The target is the co-chaperone p23 from a PACMAD-clade grass: MIYAGWLCSPHPSTRWTQHSGFVFIVIEAPAAKDIKCILSPDGHFKFCAMGDDDLSYELDLELFDAINLEESKLTVGPRHITYLIKMADPKWWKRLLKEEGKPPAFLKIDSVSLS

Our starting binder is an antibody Fv: VH: QVQLVQSGAEVKKPGASVKVSCKASGYTSPFNLISWVRQAPGQGLEWMGVINNDLLPKYAQKLQGRVTMTTDTSTSTAYMELRSLRSDDTAVYYCARDSYYGMGVWGQGTTVTVSS VL: DIQMTQSPSSLSASVGDRVTITCRASEDIDEGLSWYQQKPGKAPKLLIYAADNLQTGVPSRFSGSGSGTDFTLTISSLQPEDFATYYCQQRDTSPTFGQGTKLEIK

Predicted complex (target, then binder):
């Protein structure tokens, strides 16, 4: 839904990983306030926040599979926001998003550097 | 560059506890997933558990009730404590930075010997 | 728990040989499998992730294949430094290792 007077919102840099039947999502939204984060059991993930200079951050993602909301935990930190998401059916996810293909540029897998 | 440096070798008697530390340097990931793996002499690798700060440790079922994993984010250090030690807990204990890809960075290992 | 069975338990091969090590999962793990190399007295080293992706810095003679329950690590031309024990690891829930395959170079 387009808010009156705003036609463009930046997608915050977002990283993810998985382990032990959980998905970990980290959102870089520094100085975020008025945070709204909505996770539906069927895997719809929506994020809204206000940043510096009245910049708004938005994410609207369809996750790979269903999740267990009651066992999931949102943590708001000074530099980033972390969502620990319990998979409804714990299994290895080949990708974060339900849609196949190349993920959006703002979304990447967290990895370990060799150097 | 990312490095994991573990505490030194330990010799313990049956029934005691041991606490091994694993300090990260150059580590910048906000996930900070650390797994612990042990290897008894001449044996294969055994995953012990994983910790992500204080969000959720998860332990191998075999060790549930005897192991505690914690982190100290101010010093970038992970800890693994194994209680009620038995002789078959004699092993090299490794910490490893864990991720989607697997365990890409490993500590040097800590030898724990449990003997009478 | 998902059990991982490696074959063979050990093998001897000559420099230049093509070596194949297999790993079978007790249930479908899709592509959630990693391979590790461990030399005596050293920590394991990650070689292959997500079944067939080569980790950065690993020589191209190493390759992985498979999905579901059957997986293969291949060394296309064995080198003296490849003497080691190799482990597969499933990445599904509680990540368990195979029992290992000891590769001896003749």
């Amino acid at each position: 839904m387009i808010y009156a007077g705003w036609l463009c919102s930046p997608h915050p840099s977002t990283r993810w990983t998985q382990h032990s039947g959980f998905v970990f999502i980290v959102i870089e939204a520094p100085a975020a306030k008025d945070i709204k984060c909505i996770l539906s059991p069927d895997g719809h993930f929506k994020f809204c926040a206000m940043g510096d200079d009245d910049l708004s951050y938005e994410l609207d993602l369809e996750l790979f599979d269903a999740i267990n909301l009651e066992e999931s935990k949102l943590t708001v930190g000074p530099r980033h926001i972390t969502y620990l998401i319990k998979m409804a059916d714990p299994k290895w996810w080949k990708r974060l998003l339900k849609e196949e293909g190349k993920p959006p540029a703002f979304l990447k897998i967290d990895s370990v550097s060799l150097s | 560059q990312v490095q994991l440096v573990q505490s030194g070798a330990e010799v313990k008697k049956p029934g005691a506890s041991v606490k091994v530390s694993c300090k990260a340097s150059g580590y910048t990931s906000p996930f900070n997933l650390i797994s612990w793996v042990r290897q008894a002499p001449g044996q294969g690798l055994e995953w012990m558990g994983v910790i992500n700060n204080d969000l959720l440790p998860k332990y191998a079922q075999k060790l549930q009730g005897r192991v505690t994993m914690t982190t100290d984010t101010s010093t970038s250090t992970a800890y693994m404590e194994l209680r009620s030690l038995r002789s078959d807990d004699t092993a090299v204990y490794y910490c490893a930075r864990d991720s989607y890809y697997g365990m890409g960075v490993w500590g040097q290992g800590t030898t724990v010997t449990v003997s009478s | 728990d998902i059990q991982m069975t490696q074959s063979p338990s050990s093998l001897s091969a000559s420099v230049g040989d093509r070596v194949t090590i297999t790993c079978r999962a007790s249930e479908d793990i899709d592509e959630g499998l990693s391979w590790y190399q461990q030399k005596p007295g050293k920590a394991p080293k990650l070689l292959i992730y997500a079944a067939d992706n080569l980790q950065t810095g690993v020589p191209s003679r190493f390759s992985g294949s498979g999905s579901g329950t059957d997986f293969t690590l291949t060394i296309s031309s064995l080198q003296p430094e490849d003497f080691a024990t190799y482990y597969c690891q499933q990445r599904d829930t509680s990540p368990t290792f195979g029992q290992g395959t000891k590769l001896e170079i003749k």

Numbering runs sequentially along each chain, and residues without a heavy-chain or light-chain label belong to the target. The heavy chain covers strands bearing the nonpolar Phe24 and Val26 and the polar Thr17 and His19, while the light chain meets a loop carrying Lys91, Trp92 and Lys94. Every structure and outcome here is a computational estimate, with nothing measured.

## Mutant 1

We begin with tyrosine in place of heavy-chain Phe31 and tryptophan in place of heavy-chain Val105, which are predicted to weaken binding sharply. The original phenylalanine nestles against Trp16, Phe24 and Val26; the valine only grazes Val112. Added bulk may be the problem, but the mutant cannot be reliably placed on the target.

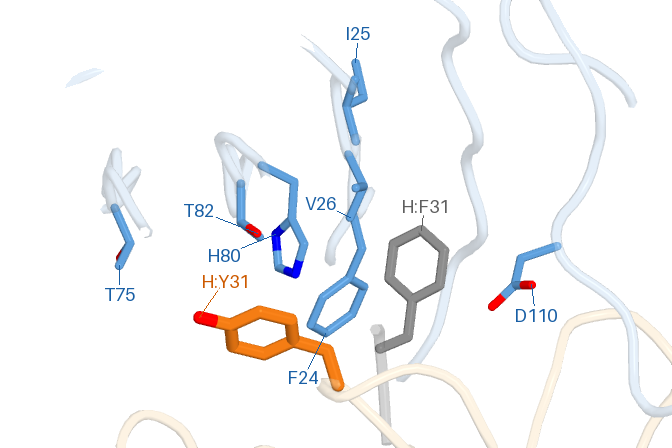
Tyrosine (orange) in place of heavy-chain Phe31 (gray), overlaid on the parent's pose near target Phe24 and Val26 (blue). The close-ups each come from a single predicted structure, whose polar contacts are dashed; the text follows the consensus of the predictions, so the two can differ.

## Mutant 2

Glutamine in place of heavy-chain Val50, with isoleucine in place of heavy-chain Tyr101, is predicted to be strongly deleterious. In the parent, the valine touches His19 and the tyrosine lies against Ile109 and Ser111. No trustworthy complex emerges, so we cannot trace the loss to either.

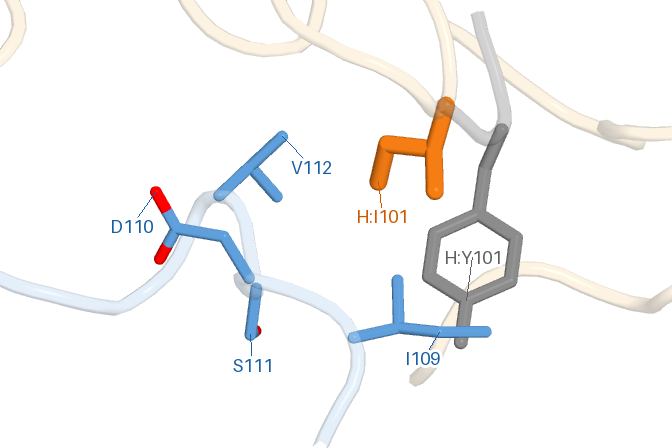
Isoleucine in place of heavy-chain Tyr101, near target Ile109 and Ser111.

## Mutant 3

Serine in place of light-chain Asp92 is predicted to boost binding greatly. Serine gives up packing against Lys91 and Trp92 but keeps the hydrogen bond to the Trp92 backbone, and light-chain Arg91 now settles against that tryptophan. A smaller, uncharged side chain perhaps lets the loop seat better. This becomes the parent.

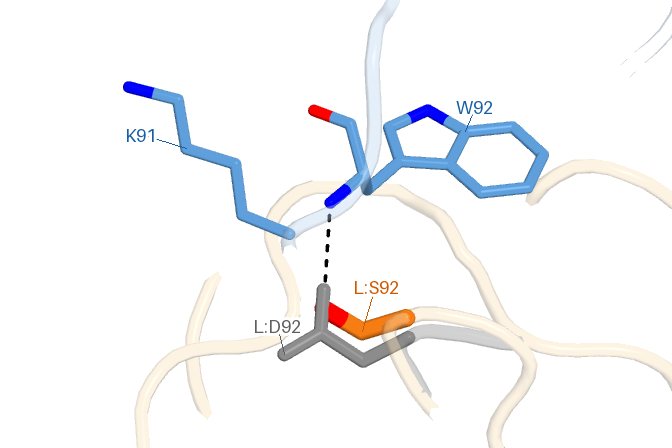
Serine in place of light-chain Asp92, beside target Lys91 and Trp92.

## Mutant 4

With glycine in place of heavy-chain Phe31 and isoleucine in place of heavy-chain Tyr101, the antibody is predicted to bind more weakly. Glycine merely brushes Val26 and Asp110, and isoleucine keeps Ser111 but loses Ile109. Uncovering the nonpolar patch plausibly costs something, though the two effects are entangled.

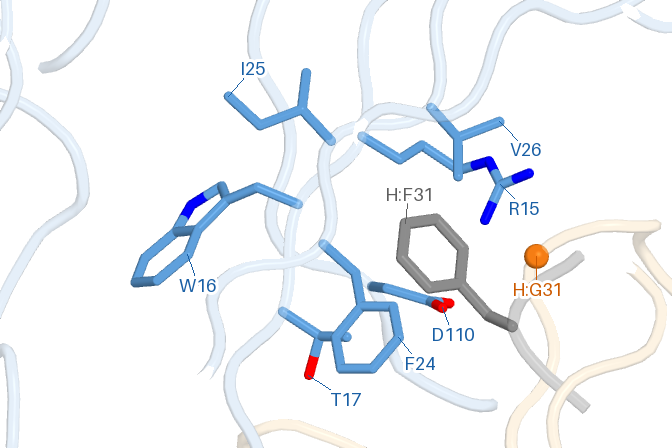
Glycine in place of heavy-chain Phe31, facing target Phe24, Val26 and Asp110.

## Mutant 5

Asparagine in place of heavy-chain Pro30 and isoleucine in place of light-chain Ser92 are predicted to diminish binding severely. Proline's packing against Val26 and His80 fades. Isoleucine touches Lys91 and Trp92 and gains a backbone hydrogen bond to Gly21, but serine's bond to Trp92 disappears, as does the salt bridge from light-chain Asp30 to Lys94. Either substitution could be responsible.

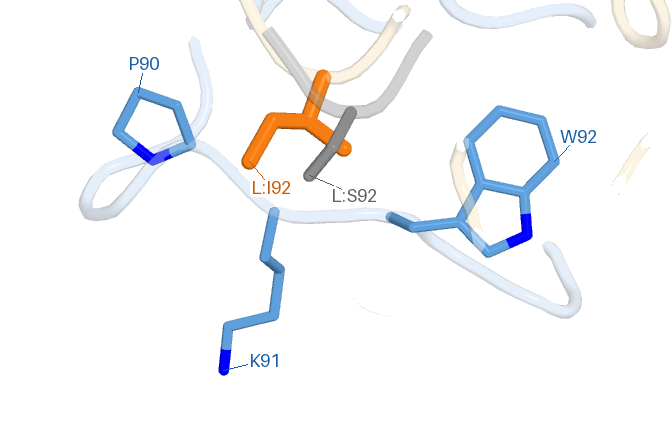
Isoleucine in place of light-chain Ser92, near target Pro90, Lys91 and Trp92.

## Mutant 6

Next come threonine in place of heavy-chain Pro57 and glycine in place of heavy-chain Tyr101, together predicted to strengthen binding. Neither proline nor threonine holds the target steadily, and glycine surrenders the Ile109 and Ser111 contacts. The benefit may be indirect: heavy-chain Leu55 moves from Phe24 and Leu84 to Lys73, while heavy-chain Leu56 gains Phe22 and Phe24. We carry both substitutions forward.

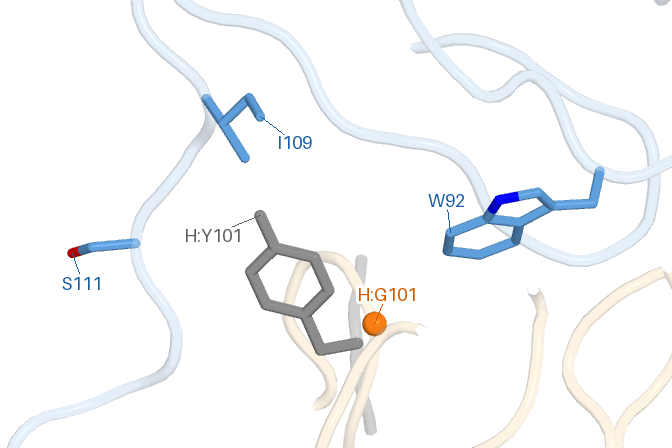
Glycine in place of heavy-chain Tyr101, with target Trp92, Ile109 and Ser111.

## Mutant 7

Histidine in place of heavy-chain Asn52, with tyrosine in place of heavy-chain Gly101, is predicted to be neutral. Histidine meets Phe24 as asparagine does, and tyrosine recovers Ile109 and Ser111. Those restored contacts seem dispensable, unless the substitutions offset each other. The parent stays.

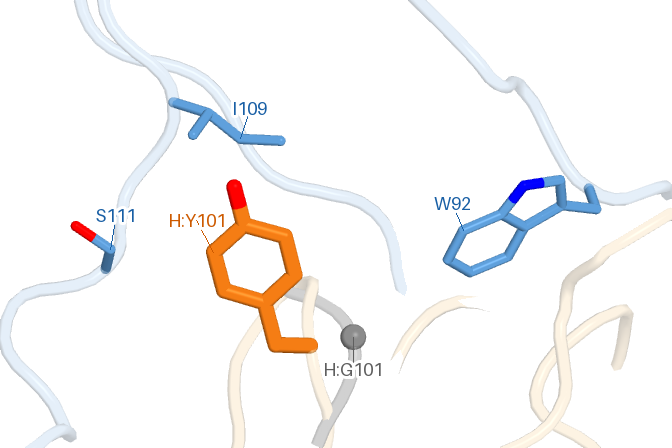
Tyrosine in place of heavy-chain Gly101, with target Trp92, Ile109 and Ser111.

## Mutant 8

Put isoleucine in place of heavy-chain Phe31 and leucine in place of heavy-chain Lys58, and the antibody is predicted to bind more tightly. Isoleucine releases Arg15 and Trp16 but retains Thr17, Phe24, Val26 and Asp110. Leucine trades lysine's Ser20 contact for Phe22, and heavy-chain Leu56 reaches Leu84. Better hydrophobic coverage may explain the joint gain, and both join the parent.

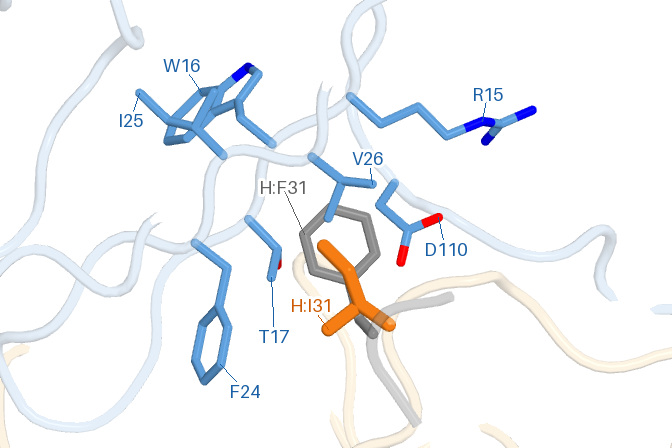
Isoleucine in place of heavy-chain Phe31, facing target Thr17, Phe24 and Val26.

## Mutant 9

Leucine in place of heavy-chain Ser35 and isoleucine in place of light-chain Thr56 are predicted to be deleterious. Leucine presses against His19, which serine only skims, and heavy-chain Asp98 loses its hydrogen bond to that histidine. Since the light-chain position stays peripheral, crowding around His19 is a reasonable suspicion.

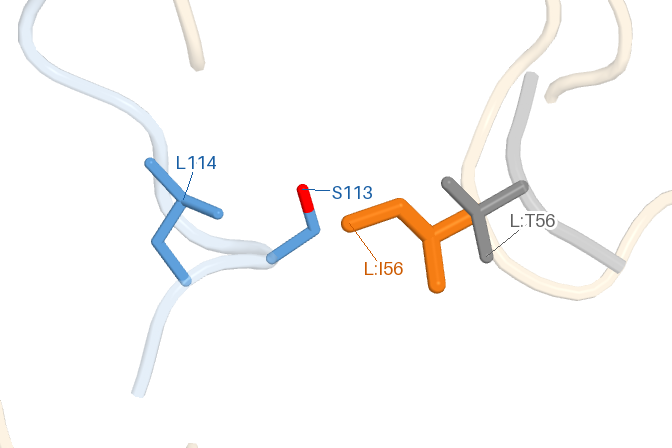
Isoleucine in place of light-chain Thr56, near target Ser113 and Leu114.

## Mutant 10

Serine in place of light-chain Thr56, plus asparagine in place of light-chain Ser92, is predicted to diminish binding. The first loses only a faint touch on Leu114. Asparagine, like isoleucine earlier, rests against Trp92 and bonds to the Gly21 backbone, while the Trp92 hydrogen bond and Lys94 salt bridge vanish. The repetition suggests that these larger residues reposition the loop.

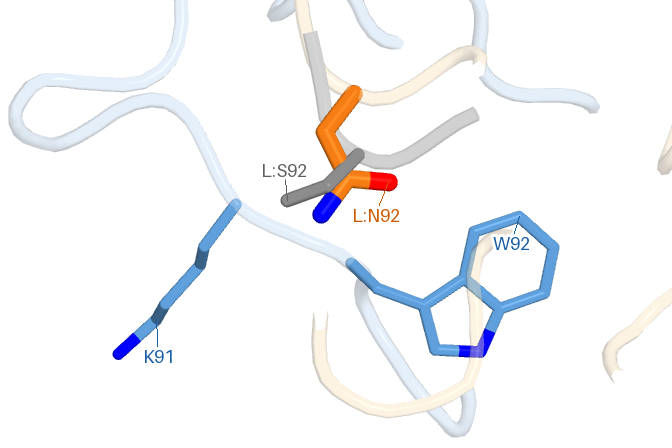
Asparagine in place of light-chain Ser92, beside target Lys91 and Trp92.

## Mutant 11

Now take phenylalanine in place of heavy-chain Val50 and isoleucine in place of heavy-chain Tyr100, a pair predicted to weaken binding. Phenylalanine keeps His19 and adds Phe24, though heavy-chain Leu56 loses that ring. Isoleucine preserves the backbone hydrogen bond to Thr17 but misses Trp92, so tyrosine's longer aromatic reach may matter.

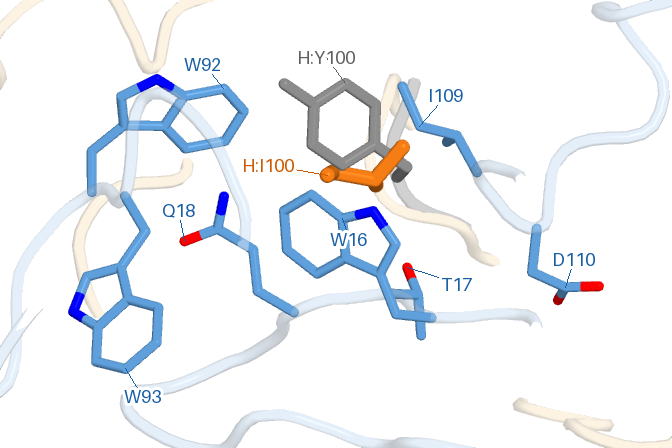
Isoleucine in place of heavy-chain Tyr100, among target Trp16, Thr17, Trp92 and Ile109.

## Mutant 12

Asparagine in place of heavy-chain Ser29 and valine in place of light-chain Pro95 are predicted to leave binding much the same. Asparagine, also a hydrogen-bond donor, maintains serine's link to Asp110. Valine loosens proline's contact with His19, apparently tolerably. Neither is kept.

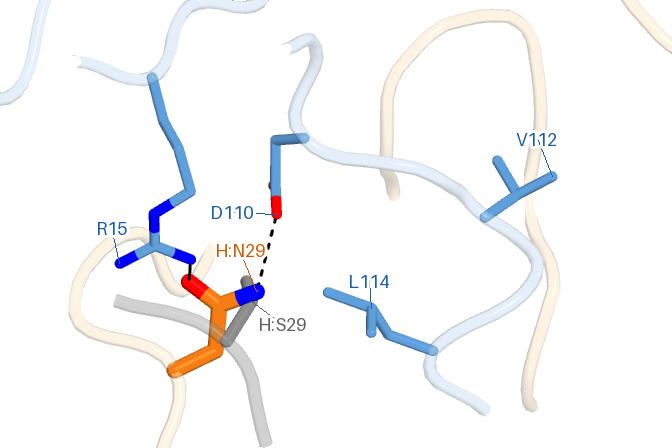
Asparagine in place of heavy-chain Ser29, near target Arg15 and Asp110.

## Mutant 13

On its own, asparagine in place of heavy-chain Ser99 is predicted to be neutral. Where serine hardly reaches Thr17 and Asp110, asparagine bonds to the Asp110 backbone and contacts Ser111 and Val112. The cost of stripping water from an amide may cancel the gain. We keep serine.

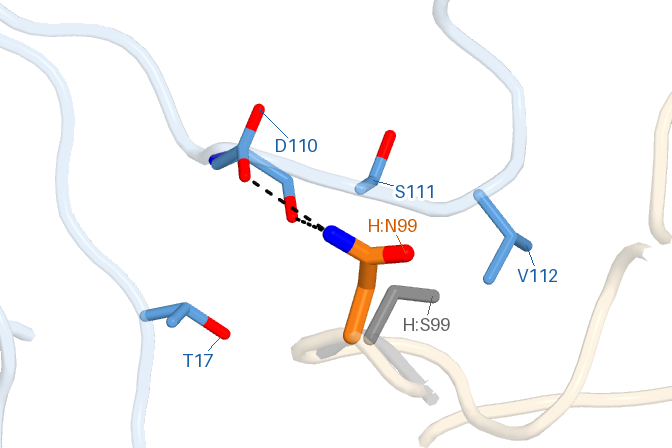
Asparagine in place of heavy-chain Ser99, beside target Asp110, Ser111 and Val112.

## Mutant 14

With lysine in place of heavy-chain Thr28 and proline in place of light-chain Asp30, predicted binding hardly moves. The heavy-chain position makes no lasting contact either way. Proline keeps Trp92 but forfeits the Lys94 salt bridge; a new one between light-chain Asp28 and Lys91 might compensate. The parent is unchanged.

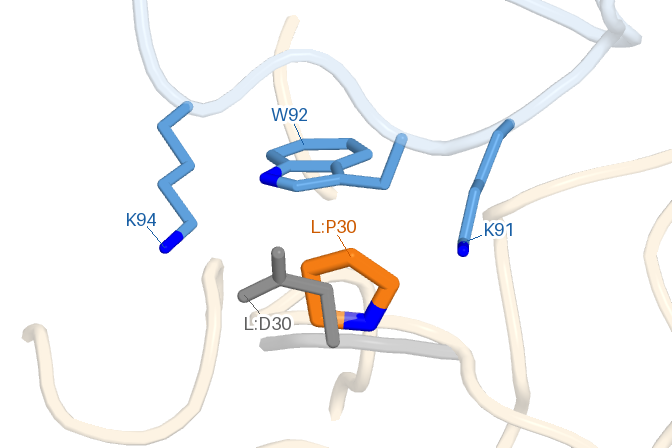
Proline in place of light-chain Asp30, near target Lys91, Trp92 and Lys94.

## Mutant 15

Lysine in place of light-chain Asp30 is predicted to make little difference. The Trp92 contact survives, and the Lys94 salt bridge goes without replacement. Tolerance of a charge reversal suggests that this bridge contributes little, so its loss probably does not explain mutants 5 and 10. We retain aspartate.

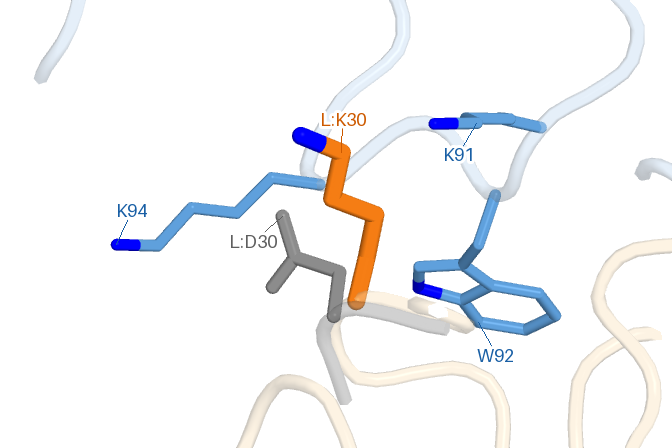
Lysine in place of light-chain Asp30, near target Lys91, Trp92 and Lys94.

## Mutant 16

Leucine in place of heavy-chain Asn52 is predicted to be neutral and is not adopted. It leans on Phe24 just as asparagine and histidine do, suggesting that polarity matters little here.

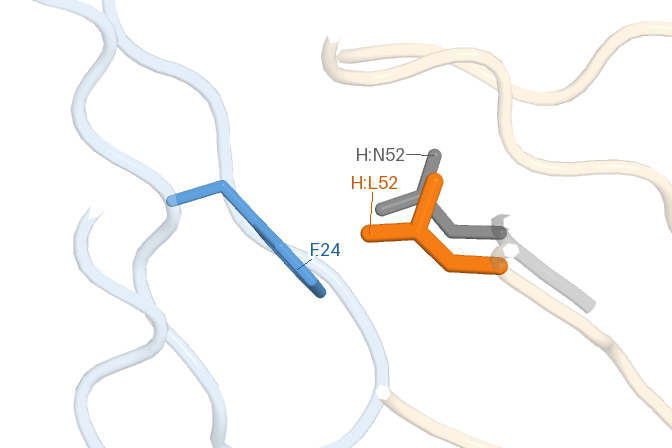
Leucine in place of heavy-chain Asn52, beside target Phe24.

## What the target wants

Mutant 8 is our best design, predicted to bind far more tightly than the start. It carries light-chain Ser92 with heavy-chain Ile31, Thr57, Leu58 and Gly101: VH: QVQLVQSGAEVKKPGASVKVSCKASGYTSPINLISWVRQAPGQGLEWMGVINNDLLTLYAQKLQGRVTMTTDTSTSTAYMELRSLRSDDTAVYYCARDSYGGMGVWGQGTTVTVSS VL: DIQMTQSPSSLSASVGDRVTITCRASEDIDEGLSWYQQKPGKAPKLLIYAADNLQTGVPSRFSGSGSGTDFTLTISSLQPEDFATYYCQQRSTSPTFGQGTKLEIK

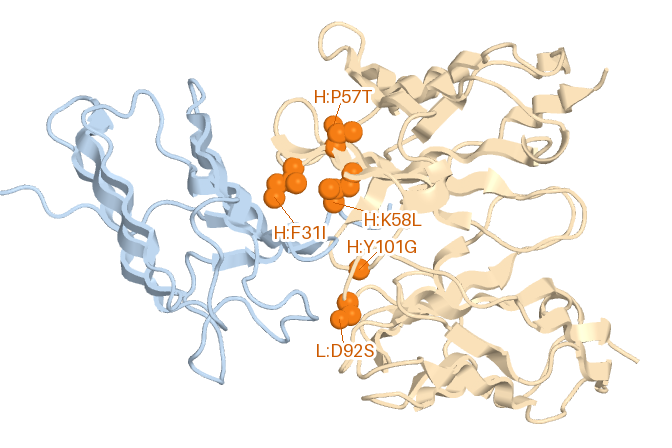
The final complex, with target pale blue, binder pale orange and substituted side chains as orange spheres.

The predictions favor nonpolar cover over target Phe22, Phe24, Val26 and Leu84, supplied by heavy-chain Ile31, Leu56 and Leu58. They also favor keeping the aromatic heavy-chain Tyr100, which spans target Trp16, Trp92 and Ile109, and heavy-chain Asp98 as a hydrogen-bond partner for target His19. The clearest preference, seen in a single substitution, is for small, uncharged serine at light-chain position 92, bonded to the target's Trp92 backbone.

The warnings come from paired substitutions and are less certain: avoid glycine or tyrosine at heavy-chain position 31, extra bulk beside target His19, and larger residues at light-chain position 92. Heavy-chain positions 52 and 99 and light-chain position 30 appear permissive, so an extra hydrogen bond or salt bridge need not improve predicted binding.